Mutating a nanobody against a Sphingomonas DUF3617 protein

The target is a DUF3617 family protein from Sphingomonas, or possibly one domain of it.

Target sequence: MAVVLPASAQAPSLRALAQIEPGRWQLRDMDDGTSRSMCVTDPRTLLQLRHATAGSCSRFVIEDAPRLSTVHYTCAGAGHGRTSITIETPRLIRITTQGLAGGLPFETRIEARRTGSCGTT

Starting nanobody, numbered sequentially rather than by an antibody scheme: QVQLQESGGGLVEAGGSLRLSCLGSGLSDIIPFMGWFRQAPGKEREFVASIYTSDDYTNYADSVKGRFTISRDNAKNTVYLQMSSLKPEDTAVYYCAGPGPGNKEVWGQGTQVTVSS

Computed backbone of the complex, before any changes:
């Protein structure tokens, strides 16, 4: 038997994340009320919002439940974080993330709502 | 409102040990992440160690791995840093810190650690 391990042995399809409807989402910071918009085609991008531009990050699944995903991630040289995503509906989620970014501790609490499509280009 | 206070700093010879404590007060909820940081004179503050409160998952700066241990006691609202095999380059003011309300960090006042050769 050849030693062939699946390339996707990492948990790329967490059950809660699989429910998230792709499209344009508005993310509201629950602490200061500010909002921003982003196009979500791969819900895994919501796991590393404070490290979105980090190049290489490893992920470790803490919890994989139908309506809750919790992931710890480590980005070499850029810090680490722990993100929980709770599904209220496929178009309404809560994201909490905390850890170390830019040499400082952070915690971010977001309510995210799908507002439409991302468009064709 | 959360307040943090460090204690346990002091002068110690190289190779020695110290245990720092970070007492939290005003905690209505468990802080999800706590860290130890240090700043030597004329240098930027640097990360030392951190702990996630849900499962005690820890992270360490490479410079302290194997020598320092972070831990906590939820009943006392206290986070500890056990420092062993201390070196002169560990000399710094040590701070505990965590996230706070309004996207602001909460920092303690700091405790001086001096390691003599």

Every structure and outcome here reflects how a prediction model sees the interface, and none comes from an experiment.

What does the first trial, Asn103→Val in the binder's CDR3, do? It ranks lower than the starting design, which stays the running best. Asn103 hydrogen-bonds to the target's Asp29 and Asp32, and valine's side chain cannot, which may explain the drop. The model finds no reliable placement for the variant, so its new contacts are unknown.

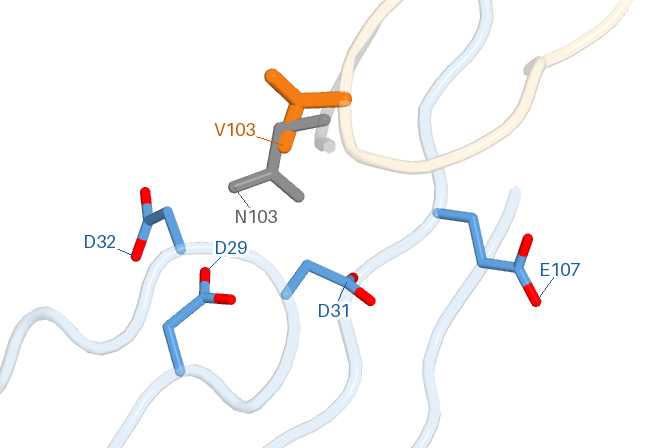
Asn103→Val, with the old side chain in gray, the new one in orange, and target Asp29, Asp31, Asp32 and Glu107 in blue. These views use one predicted model apiece and draw its polar contacts as dashes; the text goes by what most predictions agree on, which may be fewer bonds.

How does Ala97→Met, at the base of CDR3, fare? The design is far less likely to bind, by the model. Alanine only grazes the target's Pro105. The variant's pose is uncertain, but one reading is that this spot lacks room for a longer side chain.

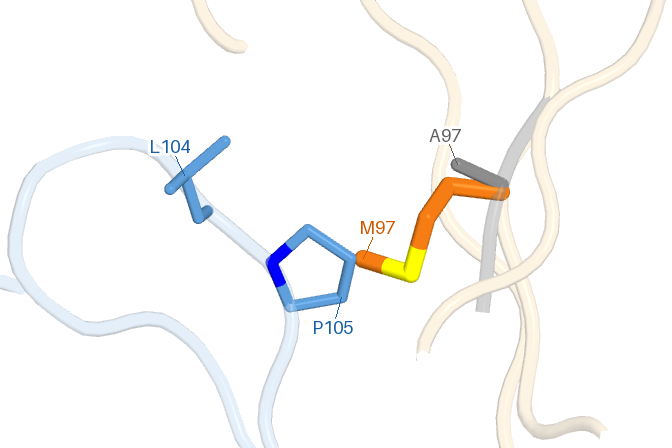
Ala97→Met, laid onto the earlier pose, beside target Leu104 and Pro105.

What about two CDR2 mutations together, Tyr52→Asn and Asp55→Glu? The pair ranks far lower. Tyr52 lies against the target's His72, His80, Arg82, Gln98 and Gly99 and hydrogen-bonds to His80, while the binder's Asp55 forms a salt bridge with Arg82. Asparagine gives up the ring, and glutamate holds the same charge farther out. No dependable pose emerges, and either mutation could be responsible.

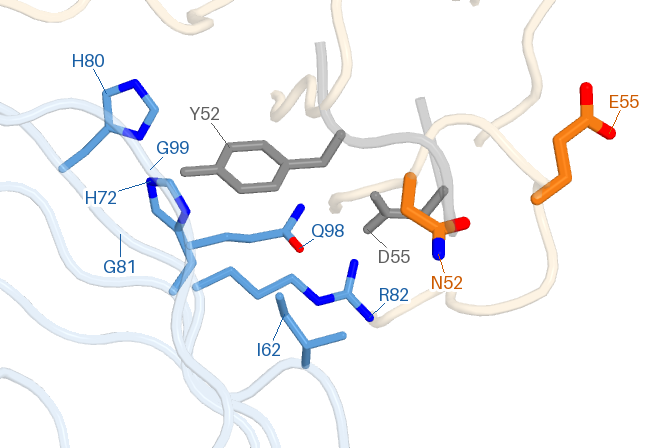
Tyr52→Asn and Asp55→Glu near target Ile62, His72, His80, Arg82 and Gln98.

What happens with Pro99→Arg in CDR3? It is predicted to weaken binding greatly. Proline rests against the target's Phe106 and Glu107. Arginine could in principle pair with that glutamate, but the model settles on no clear arrangement. The loop may depend on proline's compact, rigid shape.

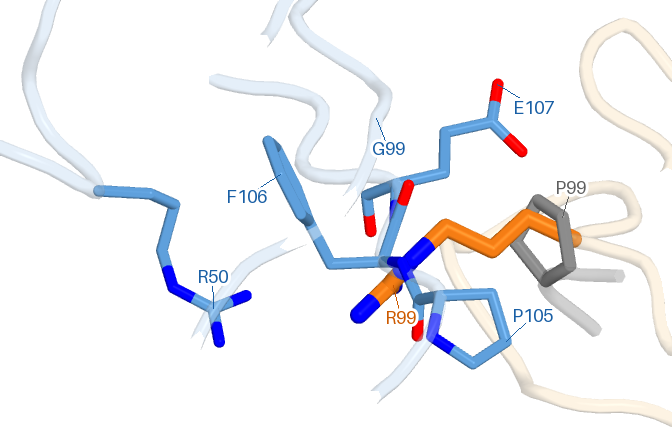
Pro99→Arg, laid onto the earlier pose, near target Arg50, Pro105, Phe106 and Glu107.

Where does Asn103→Gly leave the design? Far lower in the ranking than the running best. Glycine has no side chain to reach the target's Asp29 and Asp32, and the complex becomes uncertain. It may also loosen CDR3, which would fit a steeper fall than valine's.

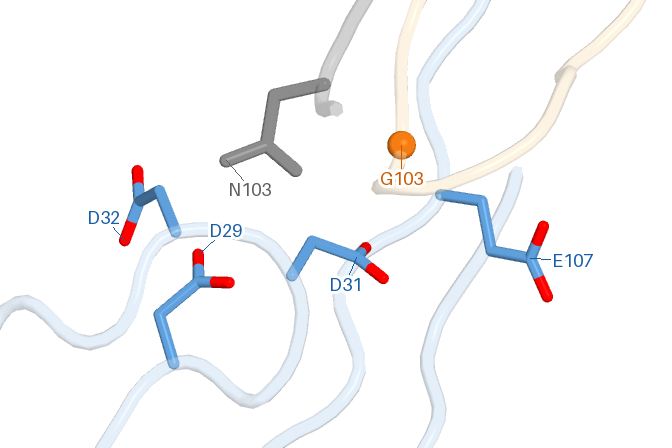
Asn103→Gly, laid onto the earlier pose, near target Asp29, Asp31, Asp32 and Glu107.

How does the model treat Asp55→Trp in CDR2 with Glu105→Trp in CDR3? It finds this design much less likely to bind. The first mutation removes the charge that pairs with the target's Arg82, and the second puts a bulky double ring where glutamate meets the target's Leu104 and Pro105. Lost charge and crowding are both plausible, but the pose is unreliable and the trial cannot separate them.

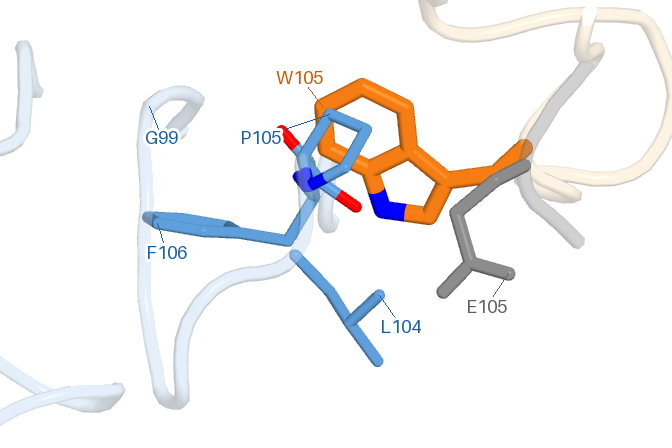
Glu105→Trp, laid onto the earlier pose, near target Gly99, Leu104, Pro105 and Phe106.

What does Tyr52→Ser do by itself? Predicted binding weakens sharply, and the nanobody has no convincing placement. Serine keeps a hydroxyl but is too short to cover the target surface around His72, His80 and Arg82. Since this mutation comes alone, it suggests that the aromatic ring matters.

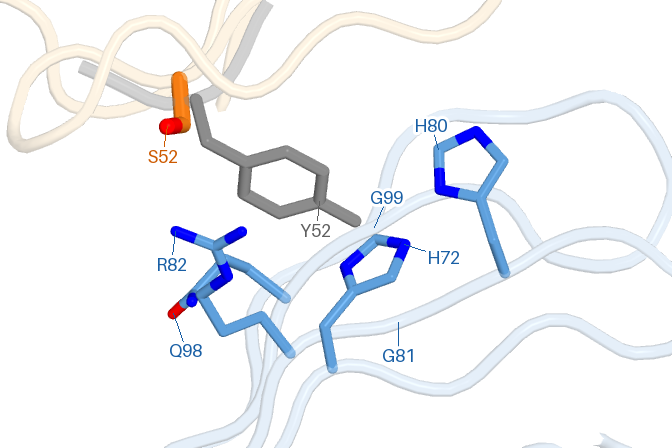
Tyr52→Ser, laid onto the earlier pose, near target His72, His80, Arg82 and Gln98.

And Ser50→Ala, also in CDR2? This trial ranks far lower. Serine hydrogen-bonds to the target's His80, and alanine is serine without the hydroxyl. The variant's contacts cannot be read with confidence, but so large an effect from so small a change points to that bond.

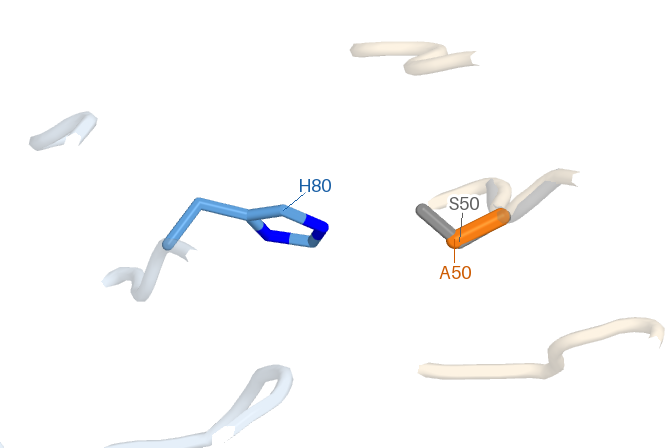
Ser50→Ala, laid onto the earlier pose, beside target His80.

What comes of pairing Ala97→Leu with Glu105→Lys in CDR3? The design is less likely to bind, by the model. Both original residues sit by the target's Pro105, and the glutamate also touches its Leu104. Leucine adds bulk and lysine reverses a charge. With both changed and the pose in doubt, neither can be singled out.

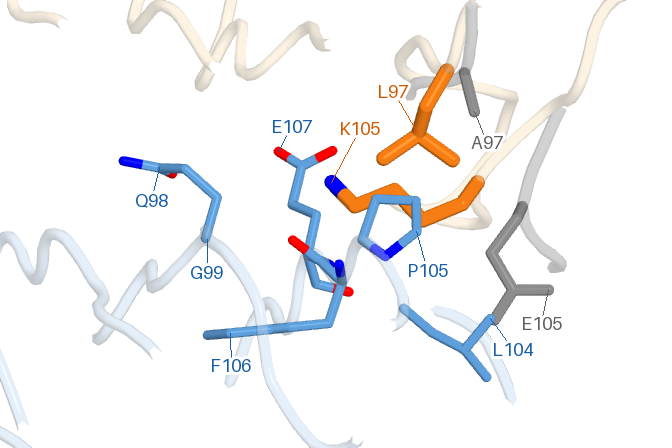
Ala97→Leu and Glu105→Lys, laid onto the earlier pose, near target Leu104, Pro105, Phe106 and Glu107.

How does Ser54→Asn in CDR2 compare with the running best? It ranks lower. Serine hydrogen-bonds to the target's Arg82. Asparagine can make such bonds too, so its larger size may be the difficulty, though there is no trustworthy pose to confirm it.

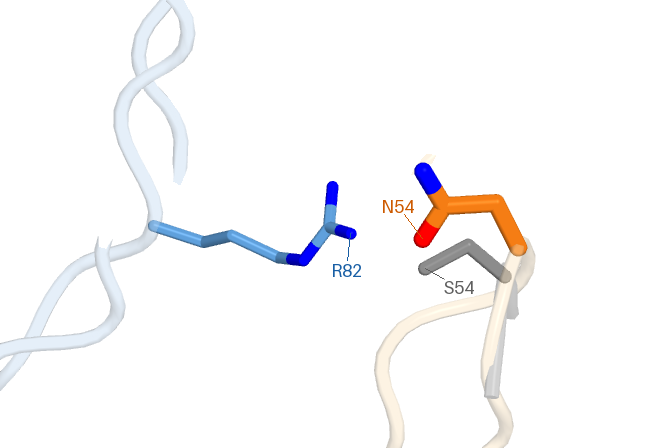
Ser54→Asn beside target Arg82.

What if Pro32→Gln in CDR1 accompanies Tyr52→Asn in CDR2? Together they are predicted to weaken binding. Proline sits against the target's Gln98 and Glu107, and tyrosine covers its His80 region. Both rings give way to flexible amides, and the placement becomes uncertain. The drop is milder than with the earlier pair containing Tyr52→Asn, for reasons the contacts do not reveal.

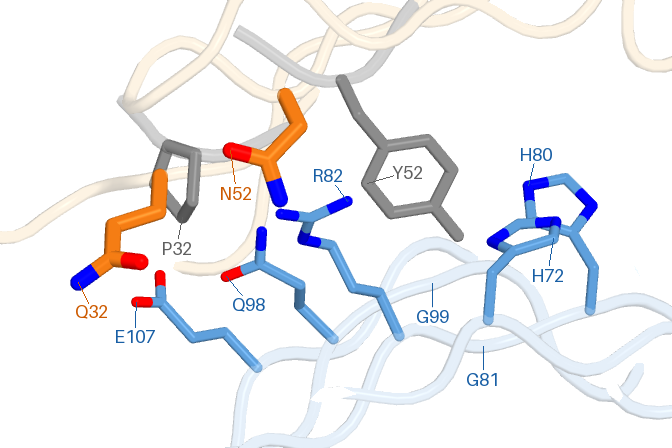
Pro32→Gln and Tyr52→Asn near target His72, His80, Arg82, Gln98 and Glu107.

What is the effect of Tyr57→Gln in CDR2? The design ranks lower. Tyrosine leans on the target's His72, and glutamine probably replaces that ring-to-ring contact poorly. The model gives no firm picture of where the new side chain goes.

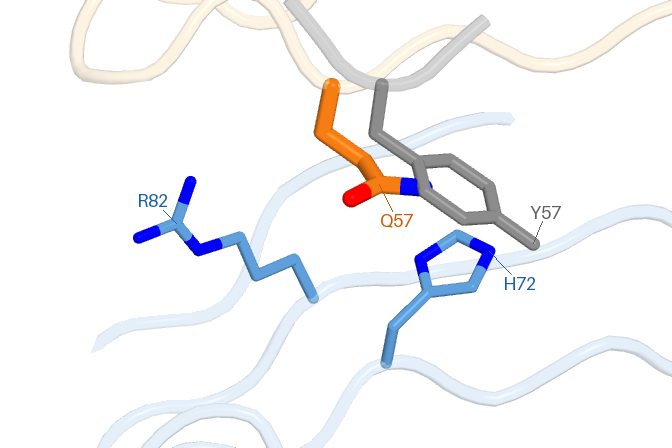
Tyr57→Gln beside target His72 and Arg82.

How do Phe33→Leu in CDR1 and Asp55→Gly in CDR2 fare together? Binding becomes far less likely, by the model. Phenylalanine spans the target's His80, Gln98, Gly99, Leu100 and Pro105. Leucine is still hydrophobic but lacks the flat face, and glycine cannot form the salt bridge to the target's Arg82. Either loss could account for the drop and the unsettled pose.

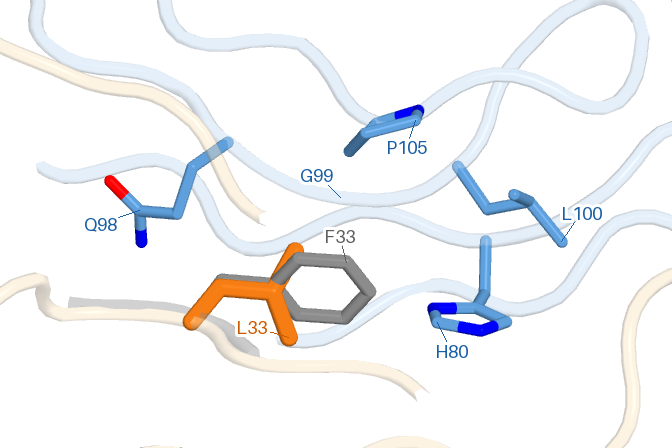
Phe33→Leu, laid onto the earlier pose, near target His80, Gln98, Gly99, Leu100 and Pro105.

What about Tyr52→Lys in CDR2 with Gly98→Asp in CDR3? This combination ranks far lower. Lysine swaps the ring for a positive charge near the target's Arg82, while aspartate adds bulk and charge where glycine just brushes the target's Pro105. Repulsion and crowding are reasonable guesses, with no clear pose to test them against.

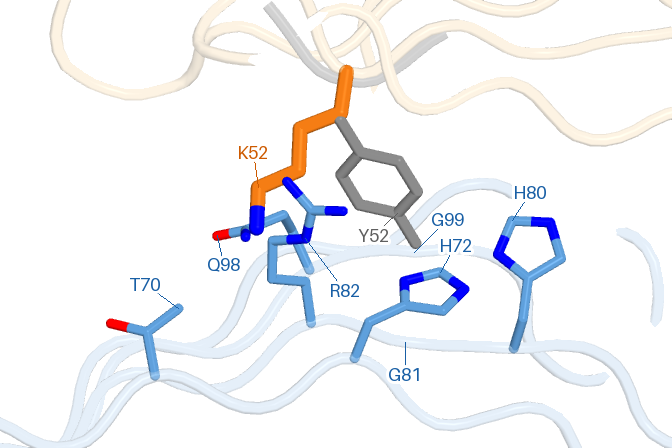
Tyr52→Lys, laid onto the earlier pose, near target Thr70, His72, His80, Arg82 and Gln98.

What does Glu105→His in CDR3 do? It ranks higher and becomes the running best. Like glutamate, histidine lies against the target's Leu104 and Pro105, and it adds a hydrogen bond to the backbone of Pro105. A modest, mostly neutral ring may suit this nonpolar loop better than a charged or very bulky group. Elsewhere, the binder's Pro99 gains contact with the target's Pro105, and the binder's Asn103 loses its bond to the target's Asp29.

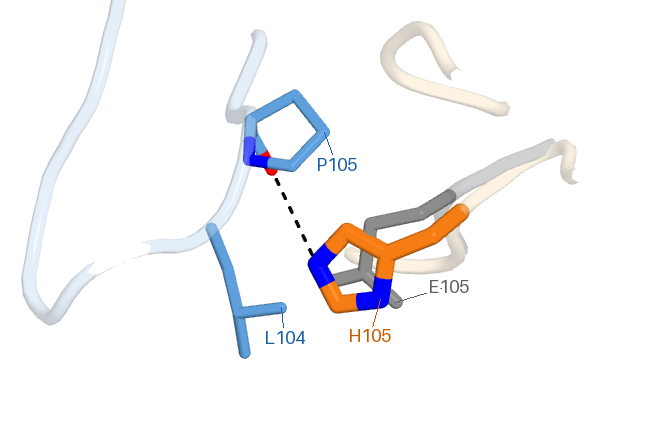
Glu105→His beside target Leu104 and Pro105.

With His105 carried forward, how does Tyr52→Phe in CDR2 fare? It is predicted to strengthen binding greatly, and the running best now holds both mutations. Phenylalanine gives up the hydrogen bond to the target's His80, but keeps tyrosine's packing partners and adds the target's Gly81. The ring appears to be what counts, and it may sit more snugly without the hydroxyl. The binder's Phe47 also comes against the target's His80, while its Asp55 and Asn103 gain hydrogen bonds to the target's His72 and Asp29, respectively.

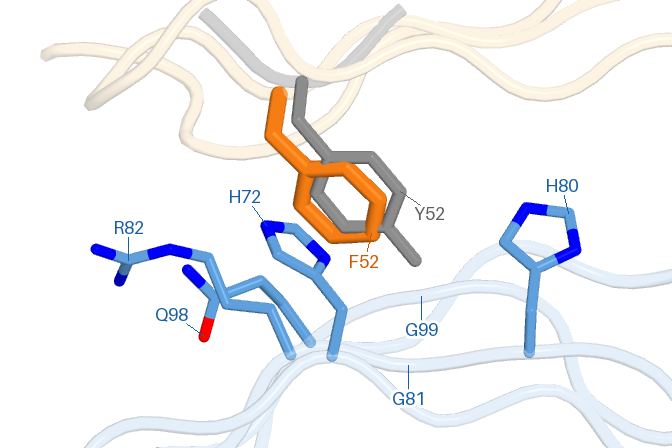
Tyr52→Phe near target His72, His80, Gly81, Arg82, Gln98 and Gly99.

What follows from adding Ser54→Ala in CDR2 and Gly100→Leu in CDR3? The design ranks higher, and both mutations are kept. Alanine loses serine's hydrogen bond to the target's Arg82 and only skims that residue, while binder position 100 makes no consistent target contact before or after. The binder's Asn103 again loses its bond to the target's Asp29. These contacts do not explain the gain, and neither mutation can be credited alone.

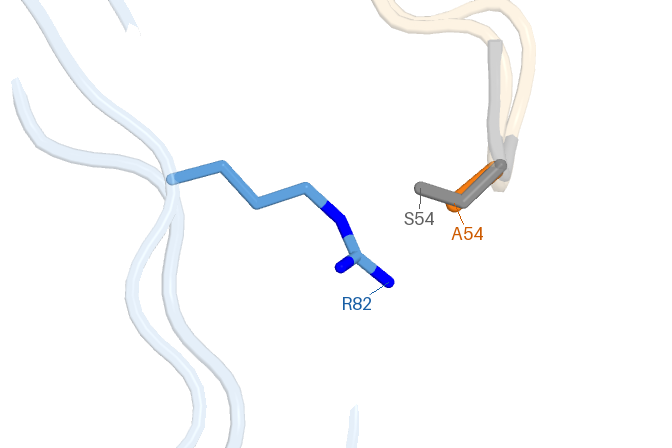
Ser54→Ala beside target Arg82.

The best design overall carries Tyr52→Phe, Ser54→Ala, Gly100→Leu and Glu105→His. It ranks far higher than the start, and the model is confident in its interface.

Final sequence: QVQLQESGGGLVEAGGSLRLSCLGSGLSDIIPFMGWFRQAPGKEREFVASIFTADDYTNYADSVKGRFTISRDNAKNTVYLQMSSLKPEDTAVYYCAGPLPGNKHVWGQGTQVTVSS

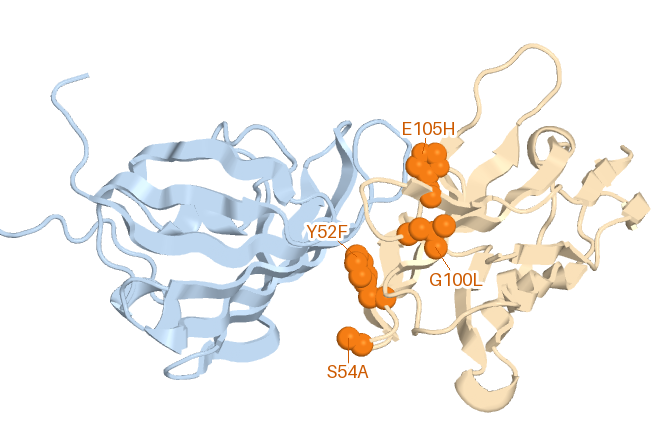
The whole final complex, with the target in pale blue, the binder in pale orange, and side chains that differ from the start as orange spheres.

The predictions favor a binder that lays rings across this target's strands. The clearest case is binder position 52, where phenylalanine is preferred to tyrosine over the target's His72, His80, Gly81, Arg82, Gln98 and Gly99. Beside it, the binder's Tyr57 covers the target's Phe60 and His72. The binder's Phe33, Phe37 and Phe47 gather around the target's Leu100, although none of these is tested alone.

Along the target's stretch from Leu104 to Glu107, the model favors compact rings: proline at binder position 99 and histidine at 105. That histidine keeps its packing in the final design, though its backbone hydrogen bond is no longer evident. The polar binder residues that appear worth keeping are Ser50 for the target's His80, Asn103 for its Asp32 and, less certainly, Asp55 for its Arg82 and His72. Binder position 54 seems to need a small side chain more than a hydrogen bond.

The predictions argue against replacing the binder's rings at 52, 57 or 99 with nonaromatic polar or charged side chains, removing the hydrogen-bonding groups at 50 or 103, and adding bulk at 54 or 97.